# Mutations in an antibody Fv modelled against an SH3b domain

A loop tyrosine, met by both antibody chains, is the most distinctive residue of this site on an SH3b domain-containing protein from Sorangium cellulosum. All structures and binding outcomes here come from computation, and none has been measured.

Target: MTNGAINAACADSLTLRSSPGGATIGTMYTGPYNGISKFYVASTDKNGWSYGYSYSLGSWGYAMAYYLTTSYGESGTPGQIGYNYACYRSDGTGRGGGIG

Starting Fv: VH: DVQLQESGPSLVKPSQTLSLTCSVTGDSVRSNVWSWIRKFPGNRLEYMGYVDFFGNTYYNPSLKSRISITRDTSKNQYYLDLNSVTTEDTATYYCANGAFEYWGQGTLVTVSA VL: DIVLTQSPATLSVTPGNSVSLSCRASQSVGDLLHWYQQKSHESPRLLIKYASTRVSGIPSRFSGSGSGTDFTLSINSVETEDFGMYFCQQSSLEPRTFGGGTKLEIK

Numbering is sequential along each chain. The tyrosine, target Y55, initially contacts heavy-chain V33, Y50, D52 and F53, while its backbone hydrogen-bonds to light-chain R96. Each mutant is built from and compared with the parent sequence, the best design so far.

## 1. Light-chain L32I

Light-chain L32, in CDR-L1, rests against target Y29 and L57. With isoleucine here, the mutant ranks higher and becomes the parent sequence. I32 keeps these contacts and adds target S56, although light-chain S91 loses its hydrogen bond to the S56 backbone. Branching closer to the main chain may fit this largely hydrophobic patch better.

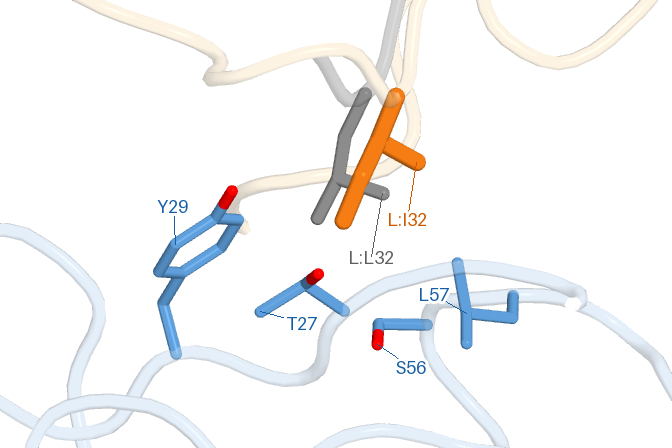
Light-chain L32I with target T27, Y29, S56 and L57, showing the old side chain in gray, the new in orange and the target's residues in blue. These views use one predicted model apiece and draw its polar contacts as dashes; the text goes by what most predictions agree on, which may be fewer bonds.

## 2. Heavy-chain V33W

Tryptophan replaces heavy-chain V33, a CDR-H1 residue lying against target Y53. The mutant is strongly disfavored by the calculation and is dropped. No reliable binding arrangement emerges, possibly because an indole ring needs more room than the space beside Y53 offers.

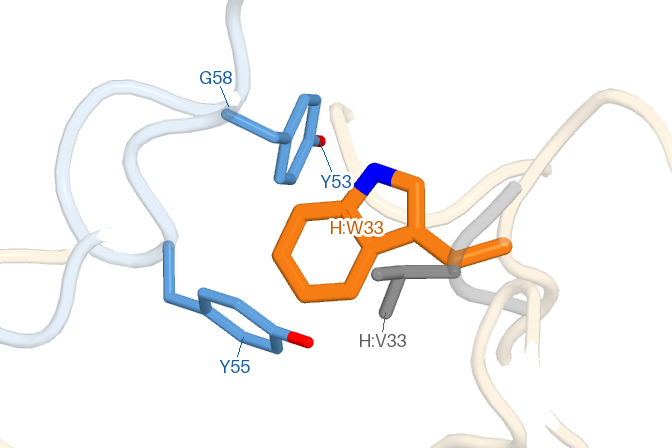
Heavy-chain V33W with target Y53, Y55 and G58.

## 3. Light-chain S91L

Light-chain S91, in CDR-L3, only grazes target S56. Changing it to leucine has a large negative predicted effect. L91 merely brushes target S56, L57 and G58. Heavy-chain G98 gains a backbone hydrogen bond to target Y53, but heavy-chain A99, light-chain Q27 and light-chain I32 lose their contacts with target G58, Y33 and S56, respectively. A nonpolar group beside this loop's backbone seems to unsettle the interface.

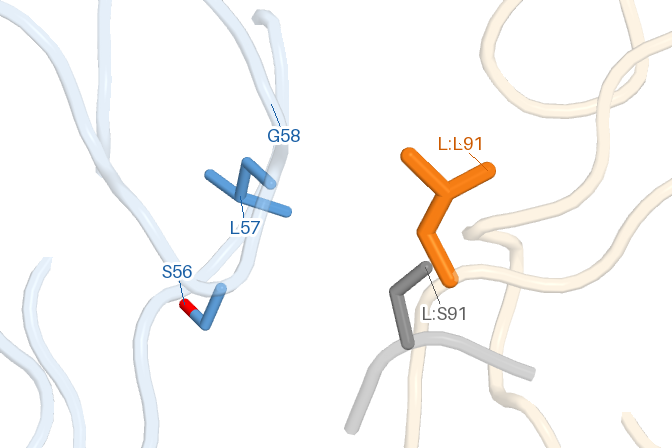
Light-chain S91L with target S56, L57 and G58.

## 4. Light-chain G30Q

Light-chain G30, in CDR-L1, makes only marginal contact with target Y29. The glutamine mutant outperforms the parent sequence in silico and replaces it, carrying I32 along. Q30 lies against Y29 and hydrogen-bonds to target N34. It probably helps by covering aromatic surface that glycine leaves open while presenting a polar tip.

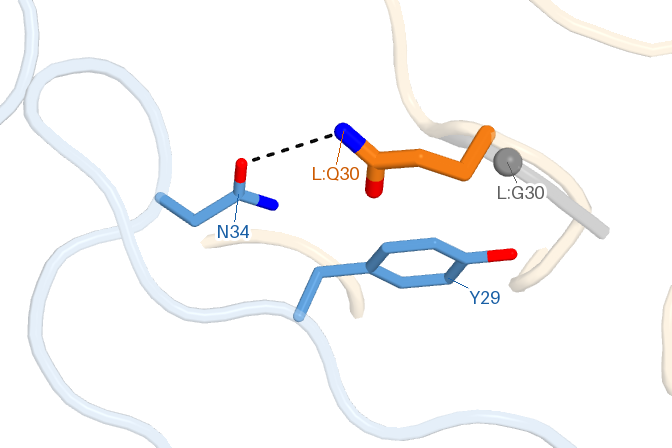
Light-chain G30Q with target Y29 and N34.

## 5. Heavy-chain F53N

Heavy-chain F53, in CDR-H2, nestles among target Y40, Y53, Y55 and W60. With asparagine in its place, the mutant comes out far behind in the prediction. The complex cannot be modelled with confidence, plausibly because a small amide cannot replace a phenyl ring in this aromatic cluster.

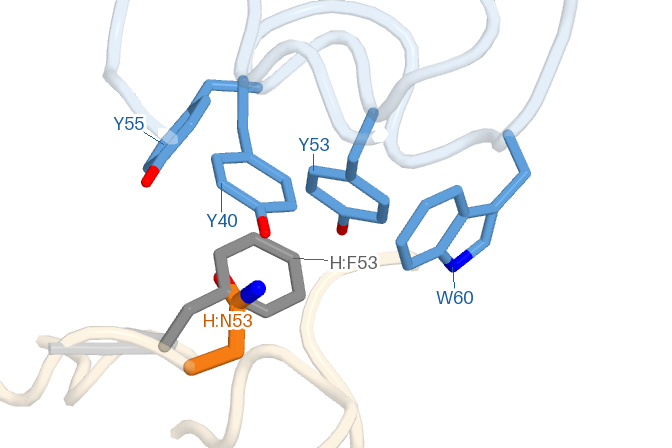
Heavy-chain F53N, laid onto the parent's pose, with target Y40, Y53, Y55 and W60.

## 6. Light-chain L93Q

Glutamine replaces light-chain L93, which contacts target N34 and P78 from CDR-L3. The predicted effect is neutral, so leucine stays. Q93 trades those contacts for a hydrogen bond to the backbone of target Y33, and light-chain Q27 loses its own bond there. The gains and losses may simply cancel.

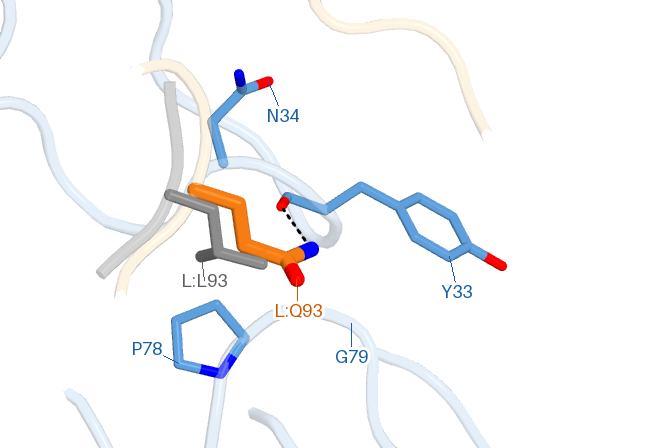
Light-chain L93Q with target Y33, N34, P78 and G79.

## 7. Light-chain D31W

Light-chain D31, in CDR-L1, hydrogen-bonds to target Y29. The tryptophan mutant ranks far lower. W31 loses that bond and only skims target I25. Light-chain Q27 and Q30 lose hydrogen bonds and heavy-chain A99 leaves target G58, while new contacts form with target Y53, S59 and W60. Removing the carboxylate may let the Fv slip into a poorer position.

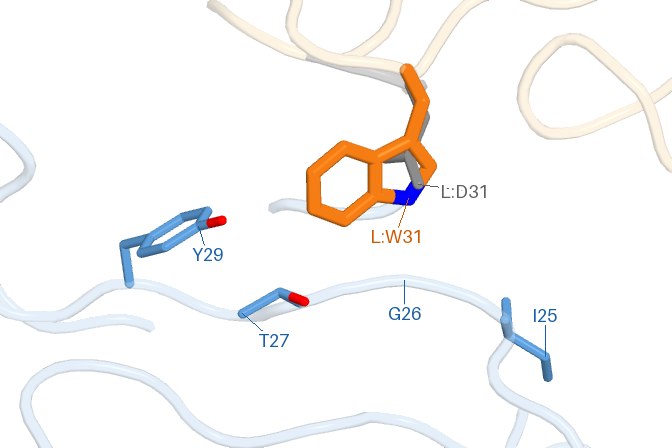
Light-chain D31W, with the old binder laid onto the new pose, beside target I25, G26, T27 and Y29.

## 8. Light-chain Q30H

Histidine replaces light-chain Q30, which covers target Y29 and bonds to target N34. The mutant comes out level in the prediction, and glutamine is kept. H30 still lies on Y29, but neither it nor light-chain S92 hydrogen-bonds to N34. Those bonds appear dispensable when a polar side chain maintains the Y29 contact.

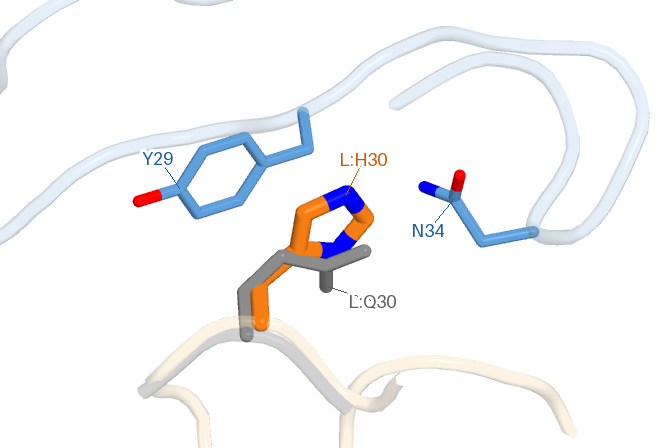
Light-chain Q30H with target Y29 and N34.

## 9. Heavy-chain N32I

Heavy-chain N32, in CDR-H1, lightly touches target Y53 and W60. Isoleucine is neither favored nor disfavored by the calculation and is not adopted. It presses more closely on these rings, and heavy-chain R30 gains a backbone hydrogen bond to W60. However, heavy-chain F53 loses contact with target Y40, Y53 and Y55, which may offset the gain.

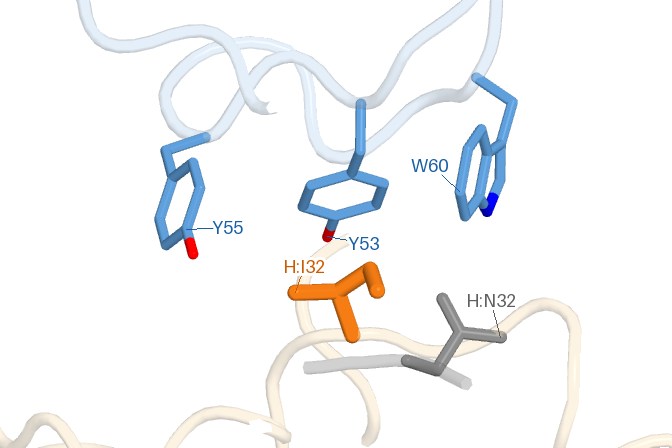
Heavy-chain N32I with target Y53, Y55 and W60.

## 10. Heavy-chain F53Y

This mutation adds a hydroxyl to heavy-chain F53, the ring surrounded by target Y40, Y53, Y55 and W60. The mutant underperforms severely in silico. As with asparagine, no dependable complex is predicted. Aromaticity alone seems insufficient, and the cluster may lack room or a partner for a polar group.

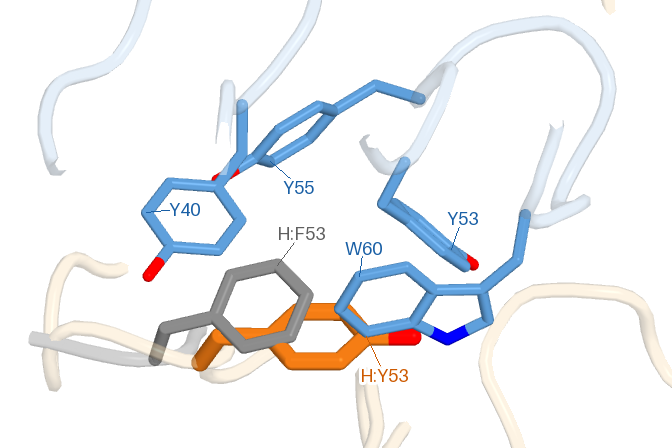
Heavy-chain F53Y, laid onto the parent's pose, with target Y40, Y53, Y55 and W60.

## 11. Light-chain Q30M

Methionine takes the place of light-chain Q30, next to target Y29 and N34. The predicted effect is strongly negative. M30 instead contacts target M64, outside the parent's site, and light-chain S92 loses its bond to N34, suggesting a shifted pose. Since histidine is tolerated without the N34 bonds, lost polarity and departure from Y29 are likelier causes.

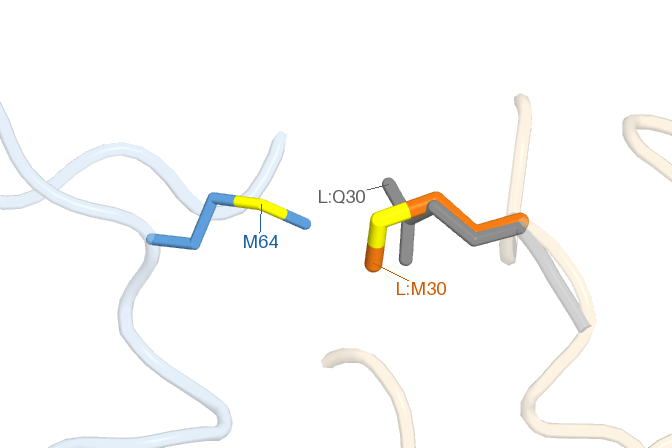
Light-chain Q30M, with the old binder laid onto the new pose, beside target M64.

## 12. Light-chain D31L

Leucine replaces light-chain D31, the hydrogen-bond partner of target Y29. The calculation heavily disfavors this mutant. L31 finds no lasting contact, and light-chain Q27, light-chain Q30 and heavy-chain A99 lose the same interactions as with tryptophan. Because leucine is much smaller than tryptophan, the missing carboxylate explains both results better than bulk does.

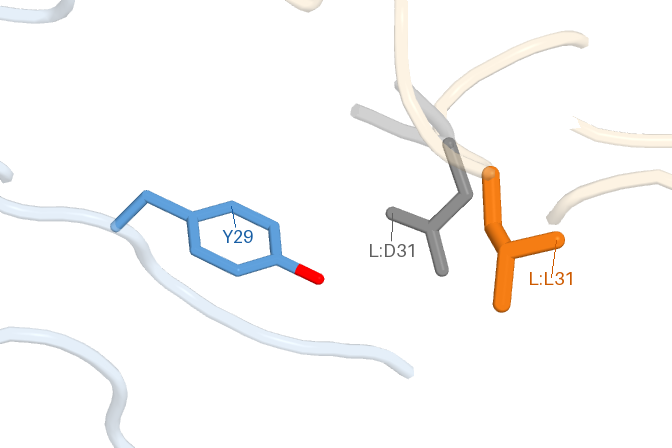
Light-chain D31L with target Y29.

## 13. Light-chain S91N

Light-chain S91, in faint contact with target S56, becomes asparagine. The mutant ranks about the same, and serine stays. N91 settles against S56 and hydrogen-bonds to the backbone of target Y55 and S56, while light-chain R96 loses its Y55 bond. Asparagine is close to leucine in size, so polarity probably explains why it is tolerated.

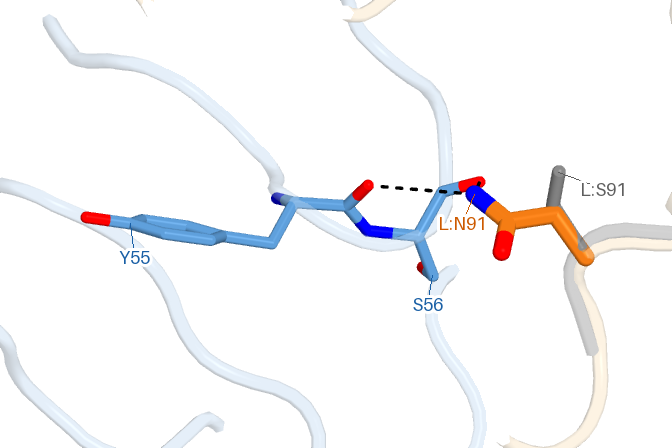
Light-chain S91N with target Y55 and S56.

## 14. Heavy-chain N56S

Heavy-chain N56, in CDR-H2, just reaches target I6. Shortening it to serine has no appreciable predicted effect, and the parent sequence stands. S56 of the heavy chain makes no persistent target contact, so this peripheral position seems to contribute little.

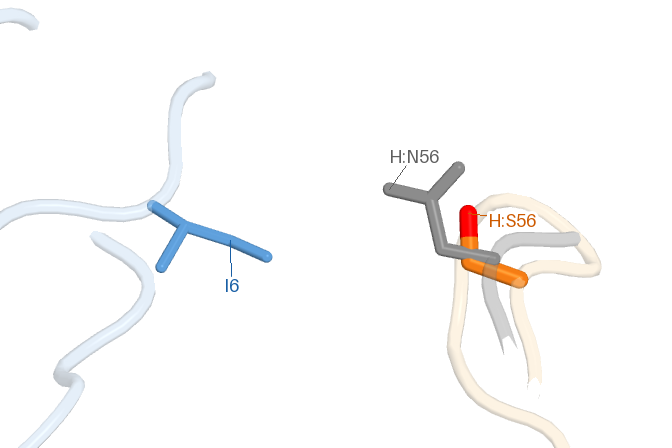
Heavy-chain N56S with target I6.

## 15. Light-chain R96F

Phenylalanine replaces light-chain R96, the CDR-L3 residue bonded to the backbone of target Y55. The mutant performs on a par with the parent sequence in silico and is not kept. F96 only grazes Y55, and heavy-chain A99 leaves target G58. Light-chain S91 regains its hydrogen bond to the backbone of target S56, perhaps compensating.

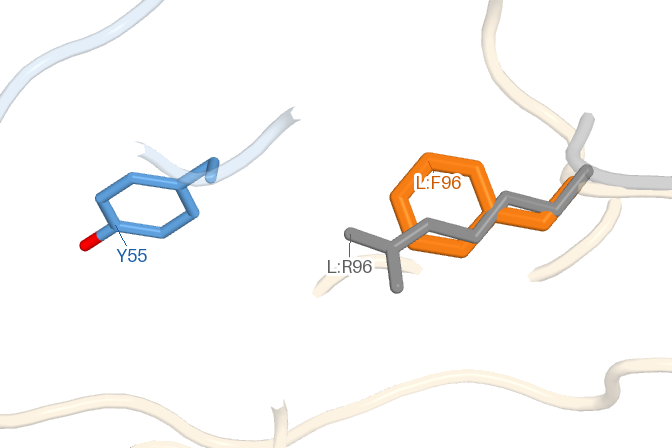
Light-chain R96F with target Y55.

## 16. Heavy-chain A99Q

Heavy-chain A99, in CDR-H3, sits against target G58. With glutamine, the ranking is essentially unchanged, so alanine remains. Q99 keeps the same contact and adds none, suggesting that the longer side chain is accommodated but finds no useful partner.

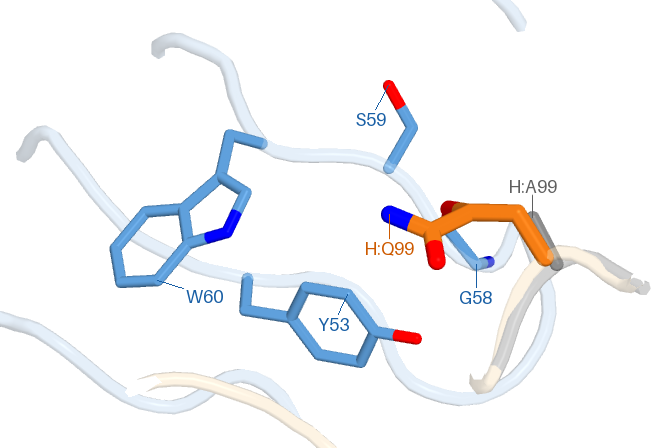
Heavy-chain A99Q with target Y53, G58, S59 and W60.

## 17. Light-chain S91L with Q30 present

Leucine again replaces light-chain S91 at the fringe of target S56, now in the parent sequence carrying light-chain Q30. The mutant falls far behind in the prediction. L91 only brushes target S56 and L57, and again heavy-chain A99 loses target G58 and light-chain Q27 loses target Y33. The repetition supports a poor match between leucine and this polar backbone.

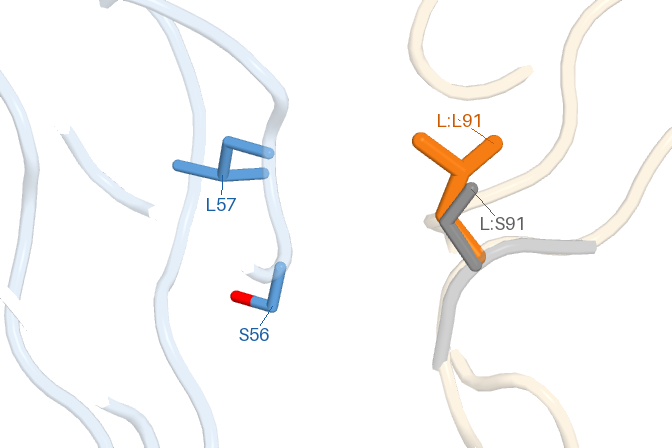
Light-chain S91L with target S56 and L57.

## The final design

The best design carries light-chain L32I and G30Q. It ranks far higher than the starting Fv, and its interface is predicted with confidence.

Final Fv: VH: DVQLQESGPSLVKPSQTLSLTCSVTGDSVRSNVWSWIRKFPGNRLEYMGYVDFFGNTYYNPSLKSRISITRDTSKNQYYLDLNSVTTEDTATYYCANGAFEYWGQGTLVTVSA VL: DIVLTQSPATLSVTPGNSVSLSCRASQSVQDILHWYQQKSHESPRLLIKYASTRVSGIPSRFSGSGSGTDFTLSINSVETEDFGMYFCQQSSLEPRTFGGGTKLEIK

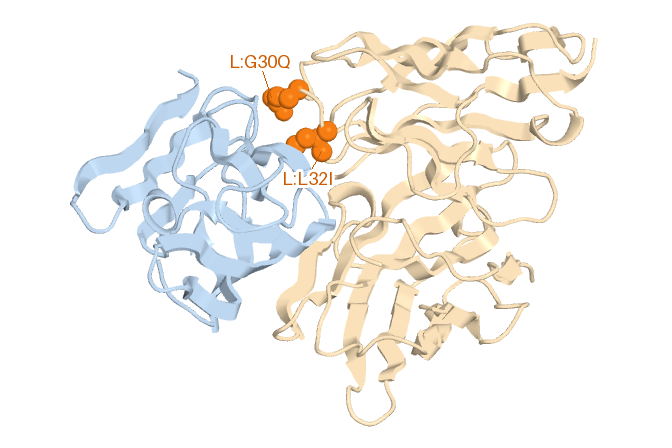
The final complex, with the target in pale blue, the Fv in pale orange and the side chains that differ from the start as orange spheres.

## What the predictions favor

At the aromatic cluster of target Y40, Y53, Y55 and W60, the predictions favor phenylalanine at heavy-chain 53 and a compact valine at heavy-chain 33. Heavy-chain Y50, D52 and F54 and light-chain Y50 also line the interface but are untested.

Around target Y29, they favor a polar side chain that can lie against the ring at light-chain 30 (glutamine or histidine), a hydrogen-bonding aspartate at 31, and isoleucine over leucine at 32, which also meets target L57. Beside the target S56 backbone, light-chain 91 suits a small polar residue, serine or asparagine. Heavy-chain 32, 56 and 99 and light-chain 93 and 96 tolerate the substitutions tried, without predicted gain.

The calculations argue against tryptophan at heavy-chain 33, polar groups at heavy-chain 53, and hydrophobic replacements at light-chain 30, 31 and 91.